The target was bacterial peptide deformylase, the enzyme that removes the formyl group from the N-terminus of newly made proteins. The site was a surface of strands and loops, with small contributions from helices, and the binder was a nanobody.

Target sequence: MMPLSYFGSEVLRQPAQPVIKVSAEIKKLIEEMFETNKAANGVGLAAPQVGVGKRVVIIDLSHTGIEPFALVNPILIRGRGSAEDSEGCLSLPGIFLPVPRFEKISVRARDEKGRSIVIDAEGFLARVIQHELDHLDGKLFIDRVEDKEAVERELLALKDRLAQIALTGKWEQDDE

Starting nanobody: EVQLVESGGGLVQAGGSLRLSCVASGIDFDLYMMAWYRQPPGNERDWVATITPYSPIYADSVKGRFTVSRDNAKNTLYLQMNSLEPEDTATYYCWDDMGEIWGQGTLVTVSS

Here is the predicted structure of the unmutated complex.
Amino acid sequence: MMPLSYFGSEVLRQPAQPVIKVSAEIKKLIEEMFETNKAANGVGLAAPQVGVGKRVVIIDLSHTGIEPFALVNPILIRGRGSAEDSEGCLSLPGIFLPVPRFEKISVRARDEKGRSIVIDAEGFLARVIQHELDHLDGKLFIDRVEDKEAVERELLALKDRLAQIALTGKWEQDDE
Amino acid sequence: EVQLVESGGGLVQAGGSLRLSCVASGIDFDLYMMAWYRQPPGNERDWVATITPYSPIYADSVKGRFTVSRDNAKNTLYLQMNSLEPEDTATYYCWDDMGEIWGQGTLVTVSS
């Protein structure tokens, strides 16, 4: 289990570096990312969100019957259509705002065993993948929200939540 | 067989410019993530820039000074280096994700 990086952390705004080889170290990172994501009830996680500036993401939509998977050095090859829907992020707890994304995408990557793969995705899966790929370029979903006043309001409220996390290590713990 | 050949290195005064080339053969050039790295004398290889089909990404130390681009018709990756500083002295390598290979490198020396 790895600690999450929250909004304001430098690593979330830096471009992630390519993975040269899917080594034992990268496989261990992927395993820990899955554990961290599951404990946080997330549907996806990018390595910058656990403080690692490498181009690795994981997707876990297992509640829908899809096997969890990792993408190493992913590249968005093609996107089609446009849909707007609510997104949130483990690194910006409590914020949910509408974000436009491609409806259908194709992504080329390496899997967790280092094999070349191509994934065609649509709908919610496509949305989650695009969200995680943005993290690799130092982009956050709020960067894509059109209503900038709503972003400002939500970020102000987030400041209080992050201060609580910093003081207690938790955001909702009862002191009693 | 996949091969990458860098060229265009040399000696340049601080403030000068160089353009590096990396010619790729044996791959579908326009479908791969490619990158430039550099190795200063006596140091580890450092990331410089990455190119994807949509946009380039740069290390903070070179942002605004270096530009990565490619010419798919020539299977060539470029690194335009402007406003060179002595700290940019290094052997520059290109790297290809699909082949997981490096070129042989081209030496850039920036004199003060």
């Amino acid at each position: 289990m790895m600690p999450l990086s929250y909004f304001g952390s430098e690593v979330l705004r830096q471009p992630a570096q390519p993975v040269i080889k899917v080594s034992a170290e990268i496989k261990k990172l992927i395993e820990e990312m899955f554990e961290t994501n599951k404990a946080a009830n997330g549907v996806g996680l990018a390595a910058p969100q656990v403080g690692v500036g490498k181009r690795v993401v994981i997707i876990d939509l297992s509640h829908t019957g899809i096997e969890p998977f990792a993408l190493v050095n992913p590249i968005l090859i093609r996107g089609r259509g446009s849909a707007e829907d609510s997104e949130g992020c483990l690194s910006l707890p409590g914020i949910f705002l509408p974000v436009p994304r491609f409806e259908k995408i194709s992504v080329r990557a390496r899997d967790e065993k280092g094999r070349s793969i191509v994934i065609d995705a649509e709908g919610f899966l496509a949305r989650v993948i695009q969200h995680e790929l943005d993290h690799l370029d130092g982009k956050l979903f709020i960067d894509r929200v059109e209503d900038k006043e709503a972003v400002e309001r939500e970020l102000l409220a987030l400041k209080d939540r992050l201060a609580q996390i910093a003081l207690t290590g938790k955001w909702e713990q009862d002191d009693e | 067989e996949v091969q990458l050949v860098e060229s265009g290195g040399g000696l340049v005064q601080a403030g000068g410019s160089l353009r590096l080339s990396c010619v790729a053969s044996g791959i579908d050039f326009d479908l791969y993530m490619m990158a430039w790295y550099r190795q200063p004398p006596g140091n580890e290889r450092d990331w410089v820039a990455t190119i994807t089909p949509y946009s380039p990404i740069y290390a903070d130390s070179v942002k605004g000074r270096f530009t990565v681009s490619r010419d798919n018709a020539k299977n060539t990756l470029y690194l335009q280096m402007n406003s060179l500083e002595p700290e940019d002295t290094a052997t520059y390598y290109c790297w290809d994700d699909m082949g997981e290979i490096w070129g042989q490198g081209t030496l850039v020396t920036v004199s003060s």

All structures, and all verdicts on whether a mutation helped binding, were computed rather than measured. Residues were numbered sequentially along each chain, not by an antibody scheme, and belong to the nanobody unless marked as the target's.

The first candidate carried D97I in CDR3. The aspartate had hydrogen-bonded to target N73 and held target R110 through a salt bridge and a backbone hydrogen bond. For this variant, the interface was predicted to bind worse. No reliable pose emerged, but isoleucine presumably could not replace the carboxylate's polar interactions.

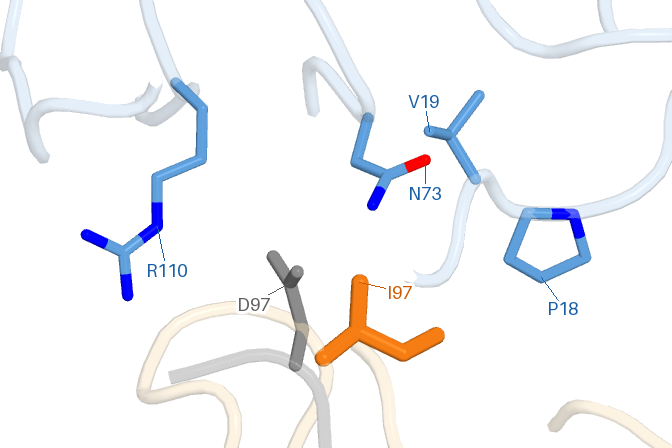
D97I beside target N73 and R110, with the old side chain gray, the new one orange and target residues blue. Throughout, dashed lines are the polar contacts of just the one model drawn; the text counts only contacts that most of the models share.

Y32F removed the hydroxyl from a CDR1 tyrosine that lay against target R108. As a result, predicted affinity was neither gained nor lost, and the parent sequence stood. Phenylalanine only grazed target I75 and R108, suggesting that the tyrosine's packing contributed little.

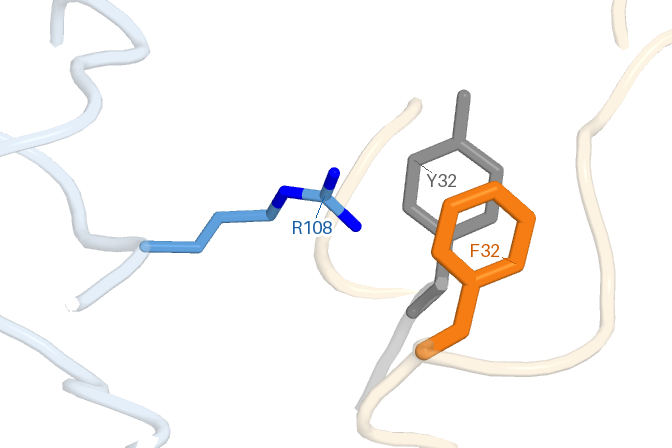
Y32F beside target R108.

Y54I replaced a CDR2 tyrosine that rested on target L76 and I77 and hydrogen-bonded to the latter's backbone. Under this mutation, the interaction was expected to be unaffected, and it was not adopted. Isoleucine touched only target L76, so the ring and its hydrogen bond seemed dispensable here.

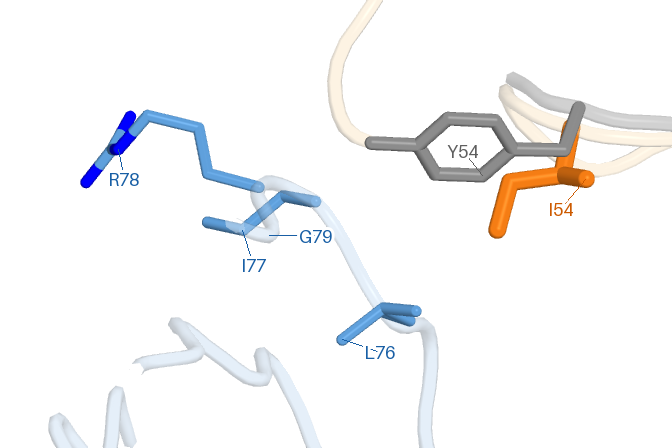
Y54I with target L76, I77 and R78.

Y32R, Y58N, W95F and E100Q came together. Y32 had contacted target R108, Y58 had brushed target P15, W95 had covered target P18 and I20, and E100 had formed a salt bridge with target R110. For this candidate, modelled binding was worse. With no trustworthy pose, the loss could not be traced to any one mutation.

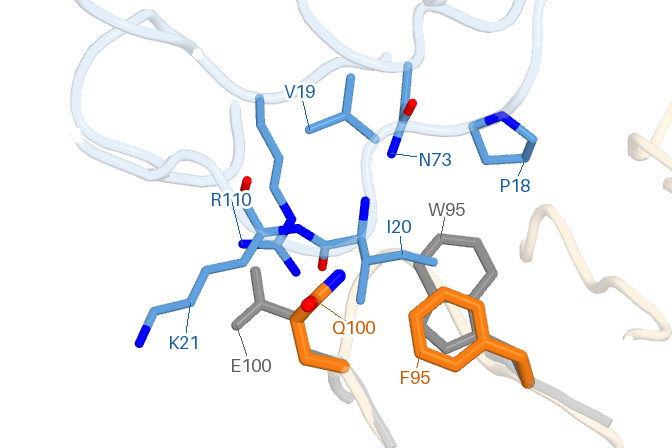
E100Q and W95F, laid onto the earlier design's pose, near target P18, I20 and R110.

D97Q put a longer, neutral amide in place of the aspartate that engaged target N73 and R110. Predicted affinity was lost as a result. The complex could not be modelled with confidence, but polarity alone appeared insufficient at this position.

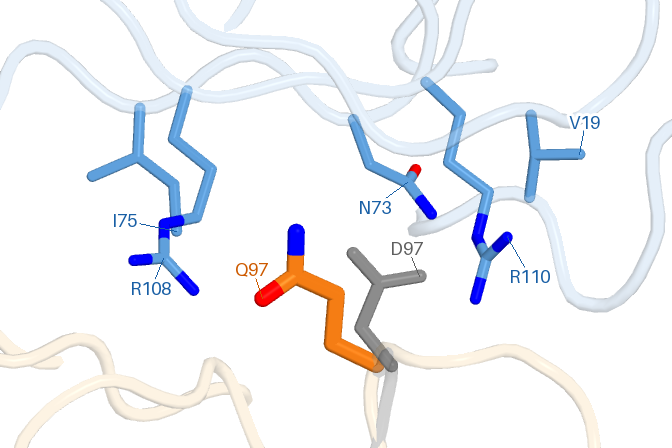
D97Q with target N73, R108 and R110.

The next candidate paired Y54F, at the contact with target L76 and I77, with D97N, facing target N73 and R110. Under this pair, the interaction was expected to be disfavoured, and again the pose was uncertain. Asparagine keeps aspartate's shape without its charge, so all three replacements of D97 pointed to a need for the salt bridge, although Y54F could have contributed here.

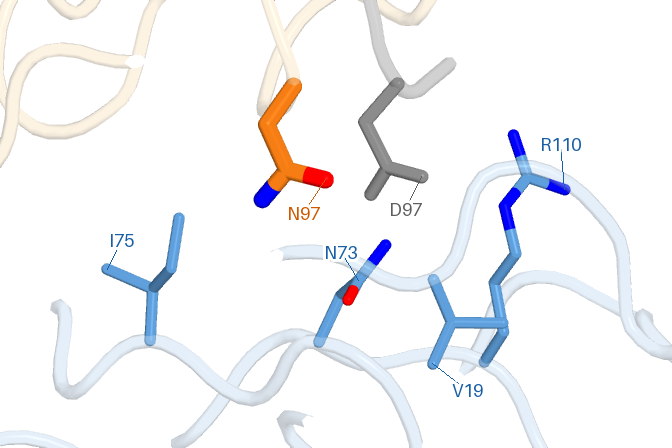
D97N with target N73, I75 and R110.

I57N changed a CDR2 isoleucine that sat against target P15. For this variant, the interface was predicted to bind far better, and it became the parent sequence. Asparagine kept the proline contact and added a hydrogen bond to target D137. An amide can donate to a carboxylate, as a hydrocarbon cannot, which probably explained the gain.

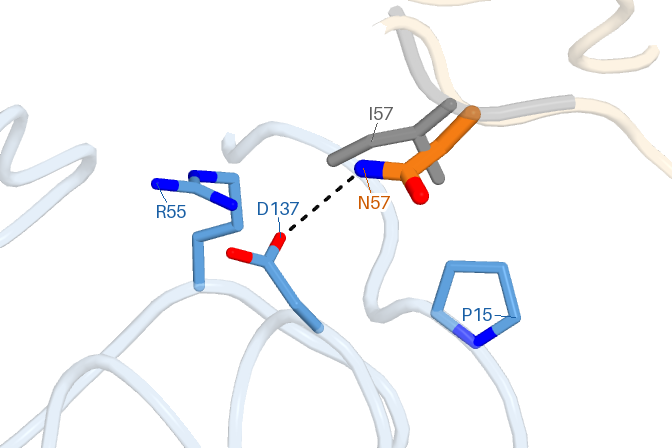
I57N with target P15, R55 and D137.

S55T added a methyl group to a CDR2 serine with no lasting target contact. Computed affinity neither rose nor fell appreciably, and serine stayed. Threonine just reached target D137, while Y32 gained a hydrogen bond to target R108. Y54 lost its packing with target L76 and M98 its packing with target R108, so these small shifts may have cancelled.

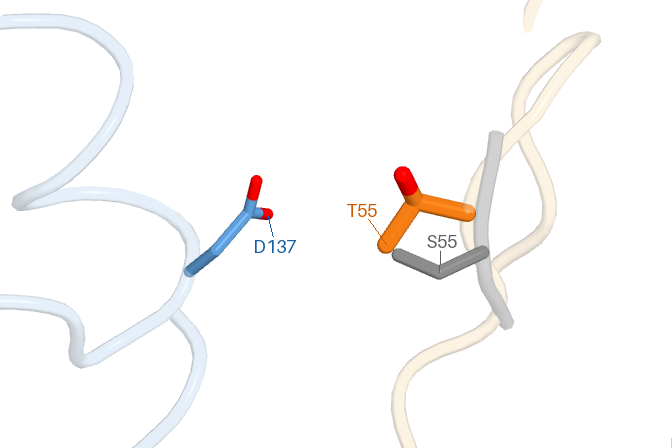
S55T beside target D137.

N57D placed a charge on the residue that touched target P15 and hydrogen-bonded to target D137. Under this mutation, the interaction was predicted to be strongly disfavoured. Aspartate kept the proline contact and gained a salt bridge with target R55, but lost the hydrogen bond, and M98 left target R108. Repulsion from the nearby target D137 likely outweighed the new salt bridge.

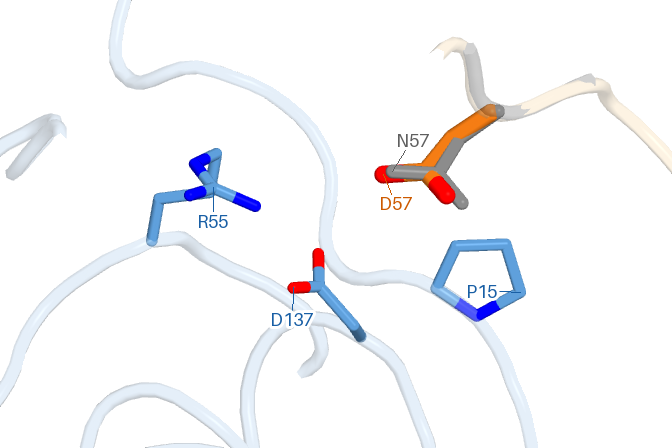
N57D with target P15, R55 and D137.

D30E, L31D and M33L altered CDR1. D30 had formed a salt bridge with target R108, L31 had lacked a stable partner, and M33 had nestled among target P18, R55, N73 and I75. For this candidate, modelled binding was better, and all three mutations were carried forward. E30 gave up the salt bridge and M98 lost its contact with target R108, but D31 met target I77 and made a backbone hydrogen bond to target R108. L33 kept methionine's partners. The contacts of D31 were a plausible source of the gain, though no candidate isolated them.

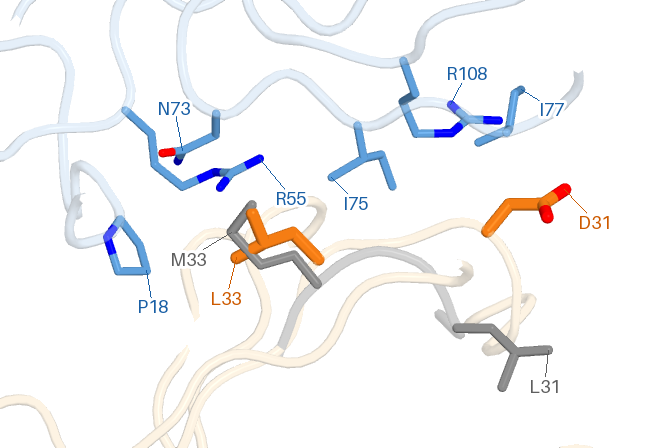
M33L and L31D with target P18, R55, N73, I75, I77 and R108.

Y54F and Y58L replaced two tyrosines, the first lying on target L76 and I77 and the second skimming target P15. Predicted affinity was essentially unchanged as a result, and the pair was set aside. F54 added contact with target R78 while L58 remained peripheral, suggesting that neither hydroxyl mattered much.

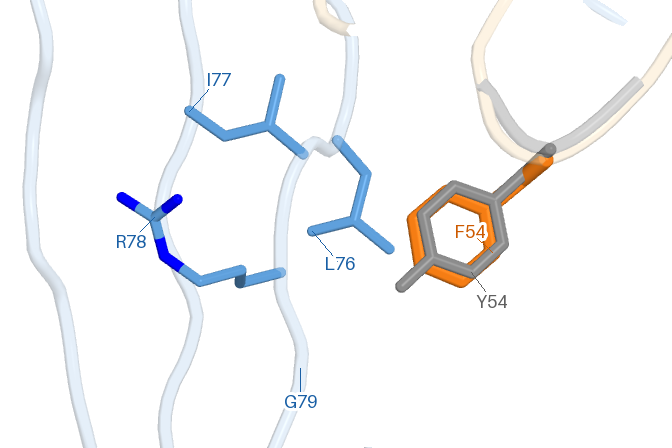
Y54F with target L76, I77 and R78.

L33F introduced a ring where leucine fitted among target P18, R55, N73 and I75. Under this mutation, the interaction was expected to be heavily disfavoured. Phenylalanine lost target N73 and I75, while D31 came away from target I77 and Y32 from target R108. The rigid ring was probably too bulky for a space that accepted methionine or leucine, and so displaced its neighbours.

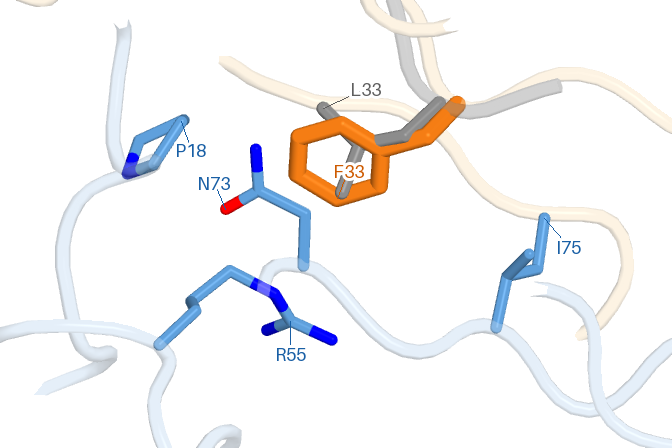
L33F with target P18, R55, N73 and I75.

D28T changed a residue with no persistent contact, and the accompanying Y32D replaced the tyrosine lying against target R108. For this variant, the interface was predicted to bind better, making it the parent sequence. T28 stayed off the target, D32 only brushed target I75, and M98 regained target R108. These contacts did not clearly explain the gain, though moving a negative charge nearer that arginine may have helped.

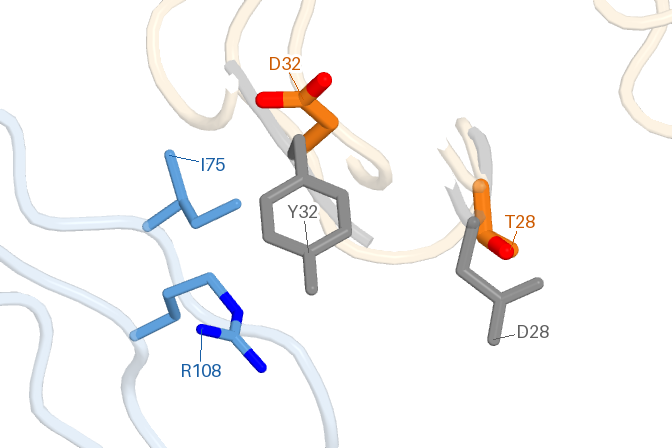
Y32D and D28T with target I75 and R108.

Another candidate combined F29I, Y54F, P56K and M98Y. F29 and P56 had made no stable contacts, Y54 had rested on target L76 and I77, and M98 had touched target R108 while its backbone hydrogen-bonded to target R110. Computed affinity was gained as a result, and all four entered the parent sequence. F54 extended its contacts to target R78 and F102, Y98 kept the backbone bond and traded target R108 for S116, and P53 shifted from target I75 to I77. I29 and K56 remained out of contact. Broader packing may have helped, but Y54F had brought no gain alongside Y58L, so the credit stayed with the group.

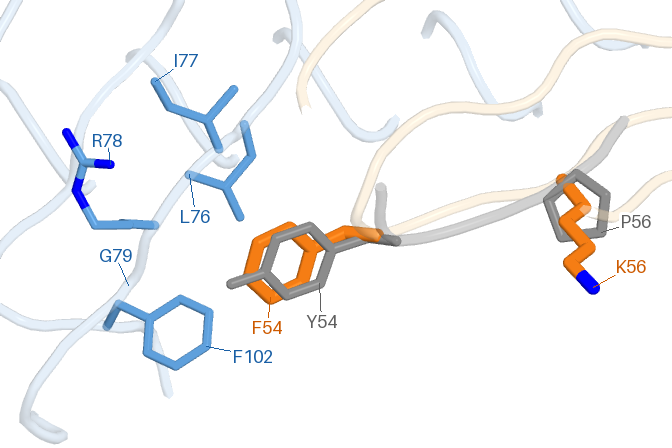
Y54F and P56K with target L76, I77, R78 and F102.

Y98Q exchanged the CDR3 ring lying on target S116 for a flexible amide. Under this mutation, the interaction was predicted to be unaffected, and tyrosine was retained. Glutamine preserved the backbone hydrogen bond to target R110. The contact with target S116 disappeared, as did a salt bridge that D32 made with target R108 in the parent sequence, so neither seemed essential.

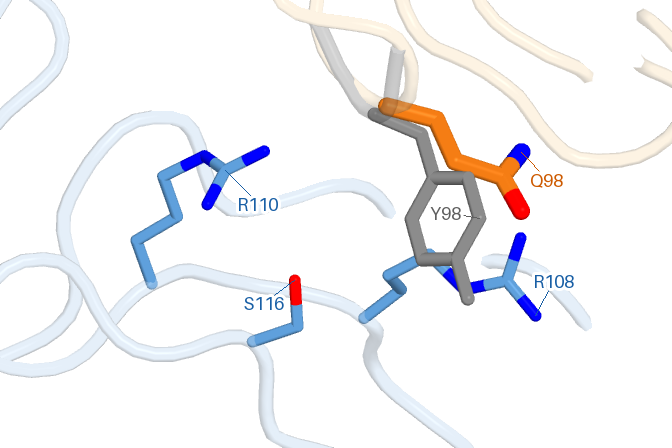
Y98Q with target R108, R110 and S116.

D31N, P53K, N57H and Y58Q were tried jointly. D31 had engaged target I77 and R108, P53 had touched target I77, N57 had linked target P15 and D137, and Y58 had grazed target P15. For this candidate, modelled binding was far worse. H57 kept both partners and K53 hydrogen-bonded to the backbone of target I77, but N31 only skimmed the surface and Q58 lost contact. F54 left target R78 and F102, and Y98 moved from target S116 to R108. Loosening across several loops likely contributed, with no single mutation shown to be responsible.

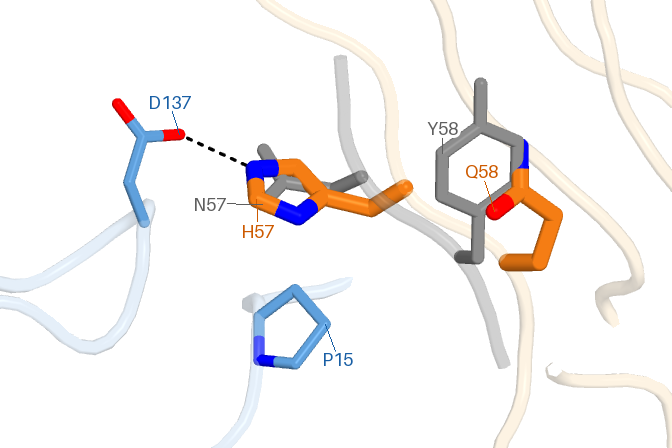
N57H and Y58Q with target P15 and D137.

L33Q and Y98N put amides where leucine had contacted target R55, N73 and I75 and tyrosine had contacted target R110 and S116. As a result, predicted affinity was lost. Q33 still touched target I75 and hydrogen-bonded to target R55 and the backbone of target N73. N98 kept only the backbone bond, and D31 lost target I77. Since an amide had been tolerated at position 98, the likelier cause was Q33, whose hydrogen bonds may not have repaid the cost of shedding water.

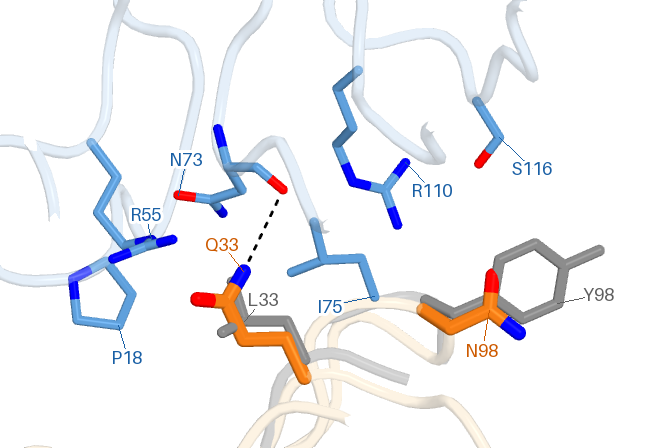
L33Q and Y98N with target R55, N73, I75, R110 and S116.

The best design overall carried D28T, F29I, D30E, L31D, Y32D, M33L, Y54F, P56K, I57N and M98Y. It was predicted to bind far better than the starting nanobody, with a confidently modelled interface.

Final sequence: EVQLVESGGGLVQAGGSLRLSCVASGITIEDDLMAWYRQPPGNERDWVATITPFSKNYADSVKGRFTVSRDNAKNTLYLQMNSLEPEDTATYYCWDDYGEIWGQGTLVTVSS

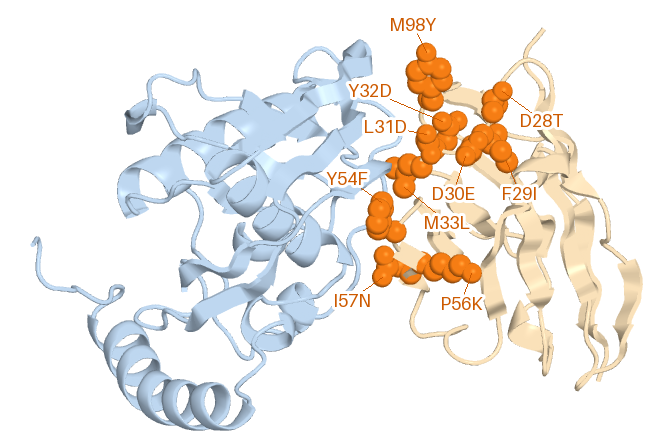
The final complex, with the target pale blue, the binder pale orange and side chains that differ from the start as orange spheres.

Against this target, the predictions most clearly favoured asparagine at binder position 57, a neutral hydrogen-bond donor for target D137. They also favoured aspartate at 97 against target N73 and R110, and an aliphatic residue such as leucine at 33 against target R55, N73 and I75. Aspartates at 31 and 32 near target R108, and phenylalanine at 54 along target L76 to R78, were favoured only within combinations. Y37, W47, W95 and W102 supplied aromatic packing over the target loop from P15 to I20, and E100 paired with target R110, although none was tested alone. Positions 55, 58 and 98 tolerated some change. The predictions argued against a negative charge at 57, loss of the charge at 97, an aromatic ring at 33 and, less certainly, a polar side chain there.